The target is an Xcc1710-like domain-containing protein from Maricaulaceae.

Target sequence: MPPRAPAYQVPPIDAFGDGGFRIGGVRHEGAIALVDGAVRAWPVGEDPKALAVSDFETFLNPDDKPDVVVLGLGAKVVHPPAAVRQAFLDAGVGLEALDTPAACRVYNILAGEARRVWAALIAV

Starting nanobody, numbered sequentially along the chain: EVQLVESGGGLVQAGGSLRLSCVASGITSNLEGMAWYRQPPGNERDWVATIFRGFIGYADSVKGRFTVSRDNAKNTLYLQMNSLEPEDTATYYCWDILRDIWGQGTLVTVSS

Co-folded model of the target and the binder:
């Protein structure tokens, strides 16, 4: 039998709000990271301007990194710090920085394809 | 305020083609992320195609037959549908992913 071509599908983000997310039917409070479909707590504060490159070490590991990270920066559209953008560029990892509601929608679209898409999401 | 209006639906014989349009009004920037969904009679809304910046994706059921494109100068999203089958009968909706806005839909009926 030839190997299957379609990419592995991961649990979608079902809901967001009230300081958390529902992923695959399970509620998670606070900021989260999505790593190959697994939910992890992301120990960052609510201020996207305070994000540092060190907050993204999991996403920029040269031994195991995604094709793209969808970054949810809270209720409003803001830019991540320039150092963070540069670190993603240097690592060859795509970065889609959006408000968290848009990030959840984009994650669900991209993660349903044959791409290795991770997420880092500040809760709203 | 942003509004999306689909057009181009209608009755077509199996094997035929249609081009759907989705015109966005009230926007101040380019259409960055757009999708087509369809709702067959009596069924849930199914994903058809996505165009998001440099990414284009298709549902397996339409790959090779449907092509999504956009014209940012006209704020218009297109869906070219070729080799239509009766199973493609549905109301087709466009979706602005970043703004979370849906159009009202356009009906496509593919007869045997």
């Amino acid at each position: 039998m030839p190997p299957r071509a379609p990419a592995y599908q991961v649990p979608p983000i079902d809901a967001f709000g009230d300081g958390g997310f529902r992923i695959g039917g399970v509620r998670h409070e606070g900021a989260i990271a999505l790593v190959d479909g697994a939910v992890r707590a992301w120990p960052v504060g609510e201020d996207p301007k305070a994000l540092a490159v060190s907050d993204f070490e999991t996403f920029l590991n040269p031994d195991d990194k995604p094709d793209v990270v969808v970054l949810g920066l809270g209720a409003k559209v803001v830019h991540p710090p320039a150092a963070v953008r540069q670190a993603f560029l240097d690592a060859g990892v795509g970065l889609e920085a959006l408000d968290t509601p848009a990030a959840c929608r984009v994650y669900n679209i991209l993660a349903g394809e044959a791409r290795r898409v991770w997420a880092a999401l500040i809760a709203v | 305020e942003v509004q999306l209006v689909e057009s181009g639906g209608g009755l077509v014989q199996a094997g035929g083609s249609l081009r759907l349009s989705c015109v966005a009004s009230g926007i101040t920037s380019n259409l960055e992320g757009m999708a087509w969904y369809r709702q067959p009679p009596g069924n849930e809304r199914d994903w058809v195609a996505t165009i998001f910046r440099g990414f284009i994706g298709y549902a397996d059921s339409v790959k090779g037959r449907f092509t999504v494109s956009r014209d940012n100068a006209k704020n218009t999203l297109y869906l070219q549908m070729n080799s239509l089958e009766p199973e493609d009968t549905a109301t087709y909706y466009c979706w602005d992913i970043l703004r979370d806005i849906w159009g009202q839909g356009t009906l496509v009926t593919v007869s045997s």

Every structure and every effect on binding here comes from computation, not experiment.

What happens to binding with G to K at position 57, W to Y at 95 and I to Q at 97? The binder's G57 grazes target E113, W95 lies against target R105 and I109, and I97 contacts target R105 and V106, hydrogen-bonding to R105 through the backbone.

Result: It likely drops sharply, and no reliable pose emerges. Losing nonpolar surface against the target's helix may contribute, but the three mutations cannot be separated.

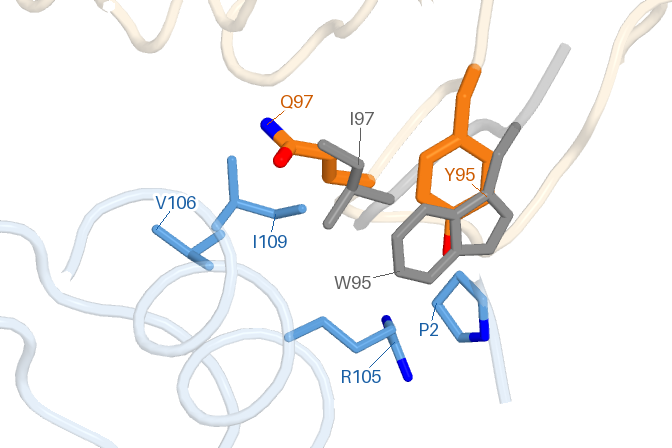
I97Q and W95Y near target R105, V106 and I109, with old side chains gray, new ones orange and target residues blue. Only one of the repeated predictions is pictured each time, with dashes for its possible hydrogen bonds; some don't hold up in repeat predictions, and the text doesn't count them.

Would R to N at position 53 strengthen the grip? This CDR2 arginine forms a salt bridge with target E96.

Result: No, the predicted grip is far weaker, with no dependable pose. Asparagine is shorter and uncharged, so the lost charge pair is the likely cause.

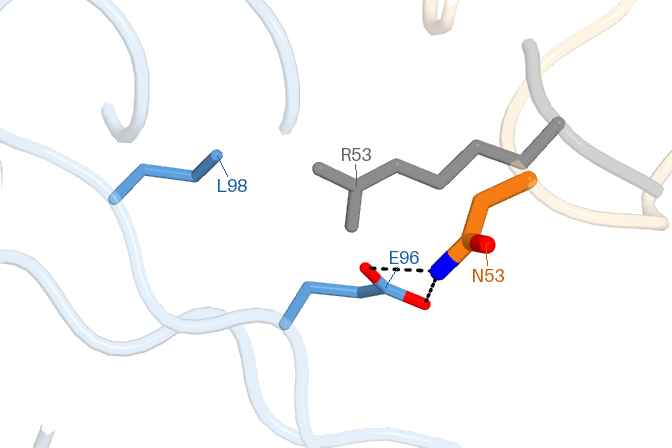
R53N beside target E96 and L98.

Would R to S at position 53 with F to L at 55 hurt binding? R53 pairs with target E96, while F55 rests on target L110 and R115.

Result: Yes, predicted binding suffers badly and placement is uncertain. Serine cannot keep the salt bridge either, which could explain the loss whatever leucine does.

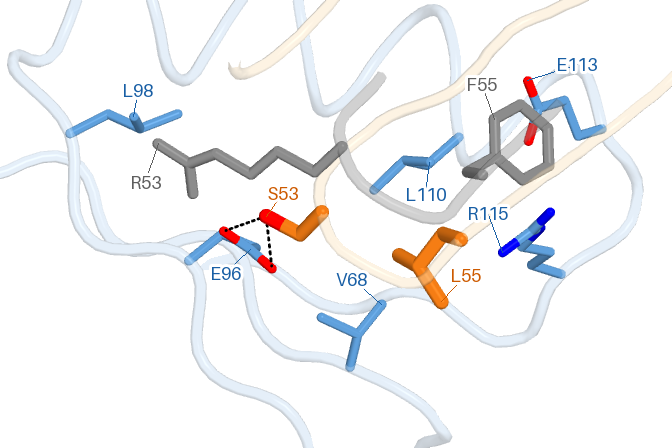
F55L and R53S near target E96, L110 and R115.

With F to L at position 52, is binding tightened or loosened? The CDR2 ring sits against target E96, V106 and L110.

Result: Greatly loosened, by the look of the model, which finds no convincing pose. Leucine is still hydrophobic, so this patch probably needs the ring's size and flat shape.

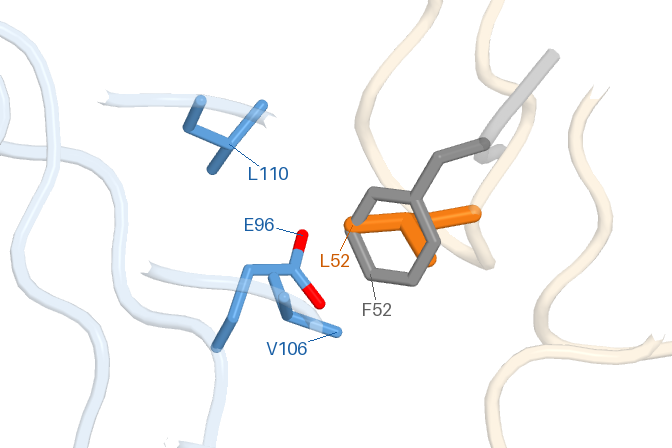
F52L among target E96, V106 and L110.

Would we regret ordering F to Y at position 55, I to V at 97 and R to I at 99? The binder's F55 touches target L110 and R115, I97 touches target R105 and V106, and R99 only brushes target R105.

Result: No, predicted binding improves, and this candidate becomes the baseline. Y55 and V97 keep their predecessors' contacts, V97 adds target I109, and I99 stays marginal. A better fit at 97 or less positive charge near R105 could help, though no mutation is tested alone.

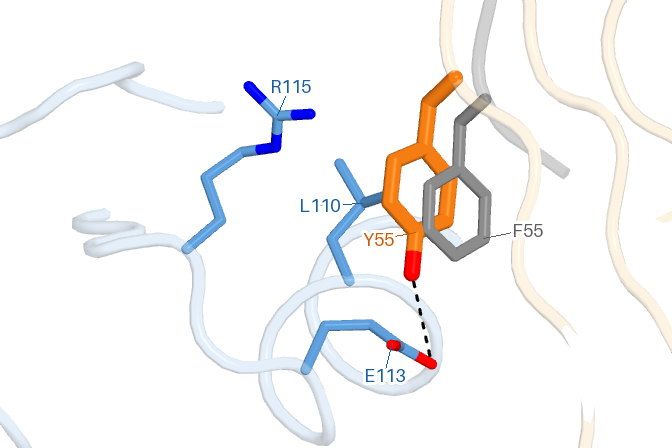
F55Y beside target L110, E113 and R115.

What happens to binding with T to I at position 28? This CDR1 threonine makes no lasting contact with the target.

Result: It likely stays put, and the baseline keeps T28. Isoleucine makes no lasting contact either, so its extra nonpolar surface presumably goes unused.

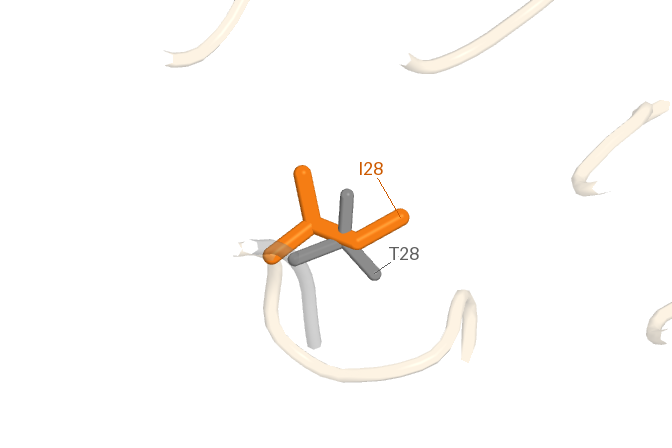
T28I, with no target residue close enough to draw.

Would Y to R at position 55 and V to D at 97 strengthen the grip? The binder's Y55 leans on target L110 and R115, and V97 on target R105, V106 and I109.

Result: No, the modelled grip weakens severely and the pose is unresolved. Arginine may be repelled by R115, and aspartate would put a charge against nonpolar side chains. Either could be responsible.

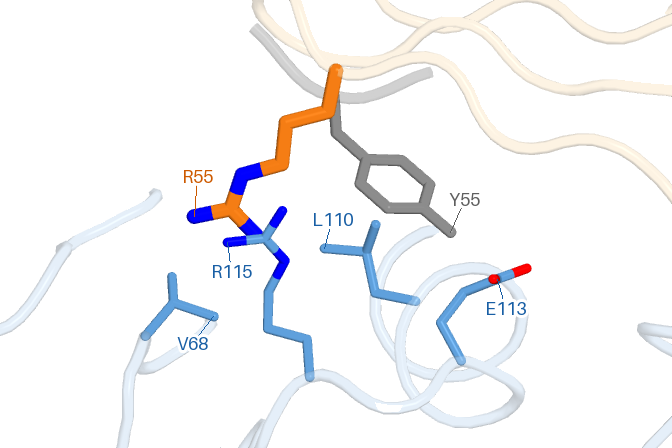
Y55R, laid onto the earlier pose, near target L110, E113 and R115.

Would R to N at position 53, Y to W at 55 and V to A at 97 hurt binding? These binder residues hold target E96, the L110 and R115 patch, and the helix around V106, respectively.

Result: Yes, a steep loss is predicted, with no trustworthy pose. N53 was already damaging alone, so we learn little about tryptophan or alanine.

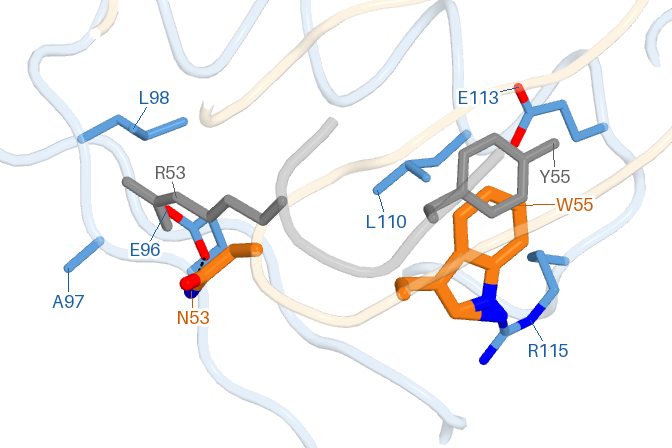
Y55W and R53N near target E96, L110 and R115.

With T to E at position 50, L to Y at 98 and D to R at 100, is binding tightened or loosened? The binder's T50 touches target I109, its L98 makes a backbone hydrogen bond with target R105, and its D100 lies against that same arginine.

Result: Much loosened, the model suggests, and the binder finds no clear seat. Charge beside I109 and one arginine facing another are plausible culprits, though tyrosine's bulk may also matter.

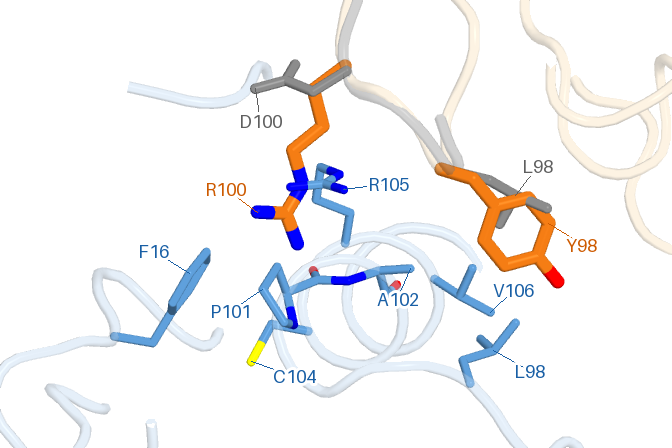
D100R and L98Y, laid onto the earlier pose, near target A102, R105 and V106.

Would we regret ordering G to K at position 54 and G to V at 57? Neither CDR2 glycine holds a steady contact with the target.

Result: No, binding is expected to improve, and both enter the baseline. V57 rests against target E113, and K54 just reaches target E96. The binder's F52 also gains target L98, and R53 hydrogen-bonds to the backbone of target A97. Replacing flexible glycines may settle the loop, but the credit belongs to the pair.

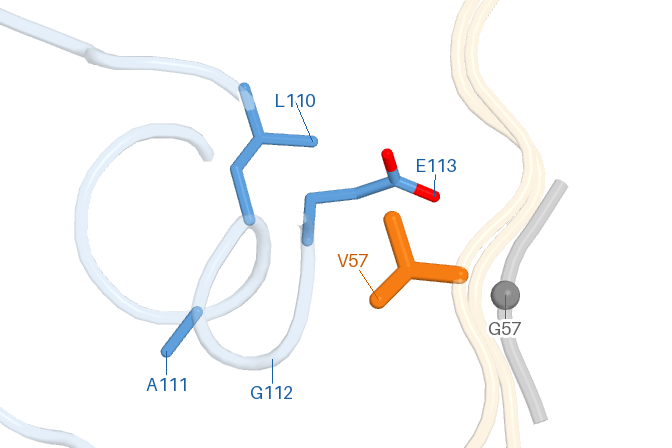
G57V beside target L110 through E113.

What happens to binding with R to G at position 53 and Y to R at 55? R53 holds target E96 and A97, while Y55 now hydrogen-bonds to E96 and lies against it and target R115.

Result: It likely plunges, leaving no credible pose. Both side chains that bond to E96 are replaced, and the new arginine apparently cannot stand in for them.

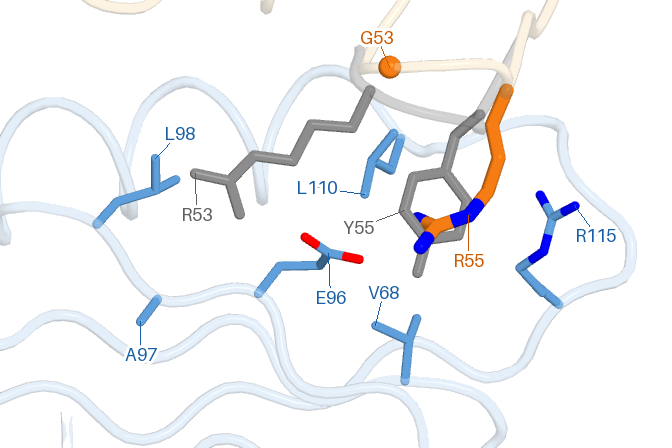
Y55R and R53G, laid onto the earlier pose, near target E96, A97 and R115.

Would I to V at position 56, V to A at 57 and W to K at 95 strengthen the grip? The binder's I56 skims target E113, V57 presses on it, and W95 contacts target P2 and R105.

Result: No, the computed grip is far weaker, and the binder sits differently. K95 forms a salt bridge with target E96 and a hydrogen bond to the backbone of target L95. A57 meets target I109, which V56 grazes. These contacts seemingly cannot repay the loss of the original arrangement.

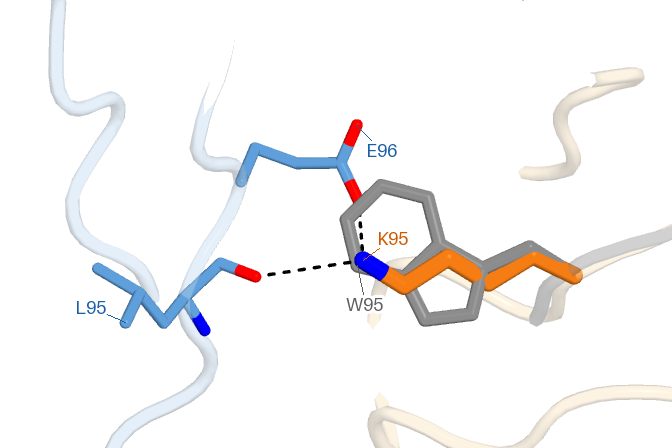
W95K near target L95 and E96, with the old binder laid onto the new pose.

Would T to L at position 50 hurt binding? This CDR2 threonine touches target I109.

Result: No, it should improve predicted binding, and L50 joins the baseline. Leucine reaches both I109 and L110 on the target, while framework W47 picks up target I109 and E113. A longer, nonpolar side chain probably covers this hydrophobic helix face better.

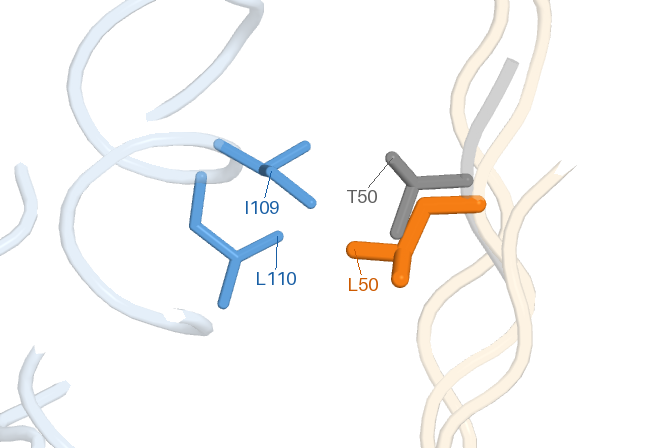
T50L against target I109 and L110.

With F to M at position 52, K to R at 54 and Y to L at 55, is binding tightened or loosened? F52 spans target E96, L98, V106 and L110, K54 brushes E96, and Y55 engages E96 and target R115.

Result: Loosened considerably, going by the prediction. M52 keeps only E96 and V106, R54 has no stable contact, and L55 touches only L110. Binder V57 gains R115, but R53 loses its salt bridge and its bond to target A97. Removing both rings may unseat the loop.

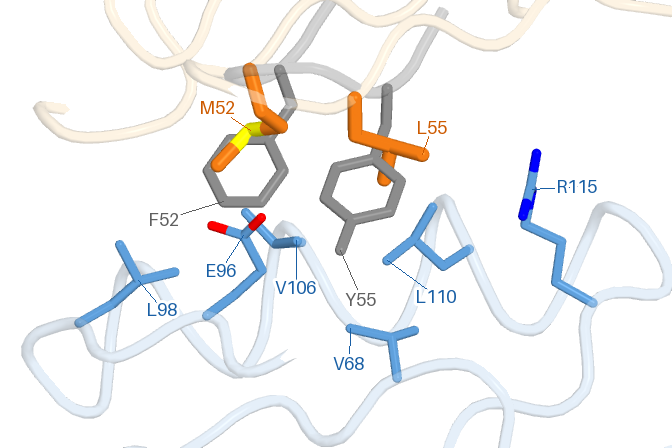
F52M and Y55L near target E96, L98, V106, L110 and R115.

Would we regret ordering F to E at position 52 and D to E at 100? F52 covers target E96, L98, V106 and L110, and D100 meets target R105.

Result: Probably, since predicted binding is far worse and no firm pose appears. Glutamate at 52 would face nonpolar residues and the like-charged E96, making it the likelier culprit, though it is not isolated.

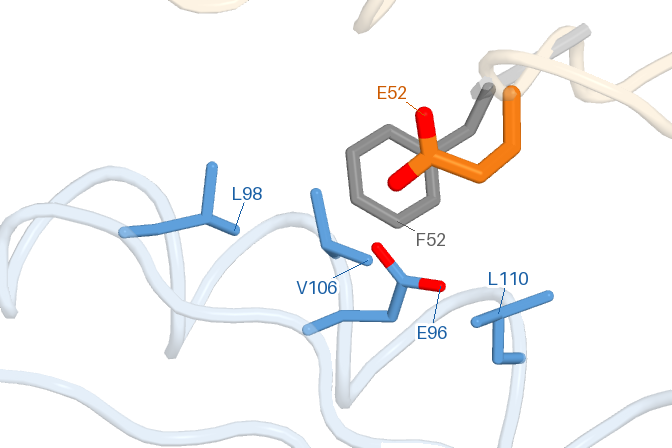
F52E, laid onto the earlier pose, among target E96, L98, V106 and L110.

What happens to binding with D to P at position 100? This CDR3 aspartate lies against target R105.

Result: It likely falls a long way. P100 makes no lasting contact, binder V97 loses its packing against target R105 and I109, and binder L98 leaves target A102, although Y55 gains target L110. Proline removes a negative charge and constrains the backbone, and either may disturb the loop.

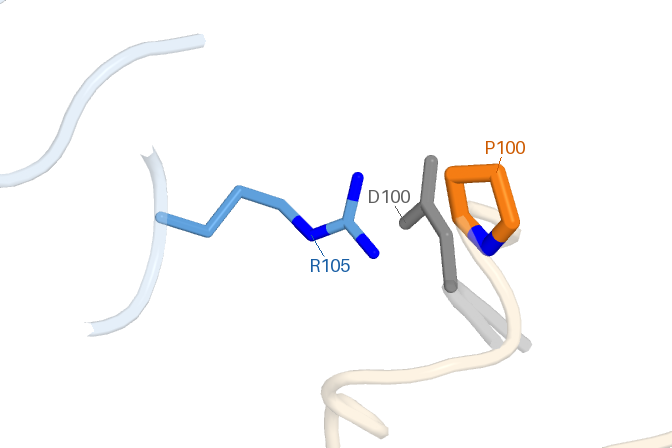
D100P beside target R105.

The best design is the last baseline, predicted to bind far better than the start and with a confidently modelled interface. It carries L50, K54, Y55, V57, V97 and I99.

Final sequence: EVQLVESGGGLVQAGGSLRLSCVASGITSNLEGMAWYRQPPGNERDWVALIFRKYIVYADSVKGRFTVSRDNAKNTLYLQMNSLEPEDTATYYCWDVLIDIWGQGTLVTVSS

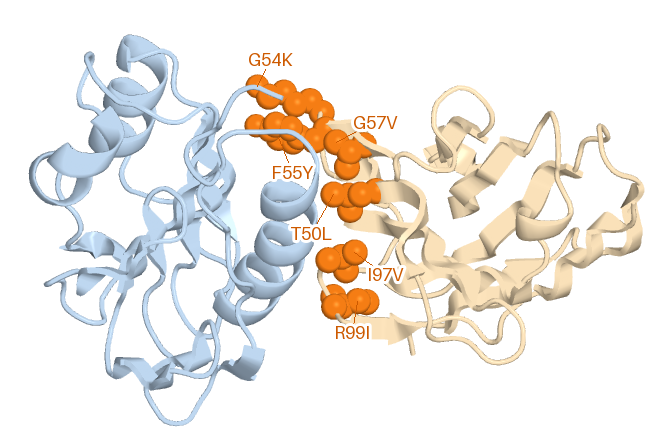
The final complex, with the target pale blue, the binder pale orange and the changed side chains as orange spheres.

So what does this target want? The predictions favor nonpolar cover for its V106, I109 and L110, supplied by the binder's W47, leucine at 50, phenylalanine at 52 and a branched side chain at 97. They favor arginine at 53 to pair with target E96, with an aromatic neighbor at 55. Around target R105, they favor keeping W95, D100 and the backbone hydrogen bonds of binder residues 97 and 98. Lysine at 54 and valine at 57 are supported only as a pair.

The clearest things to avoid, each predicted to be costly alone, are leucine at 52, asparagine at 53 and proline at 100. Charges against the hydrophobic patch, and arginines facing target R105 or R115, also look unfavorable, though that evidence comes only from combined mutations.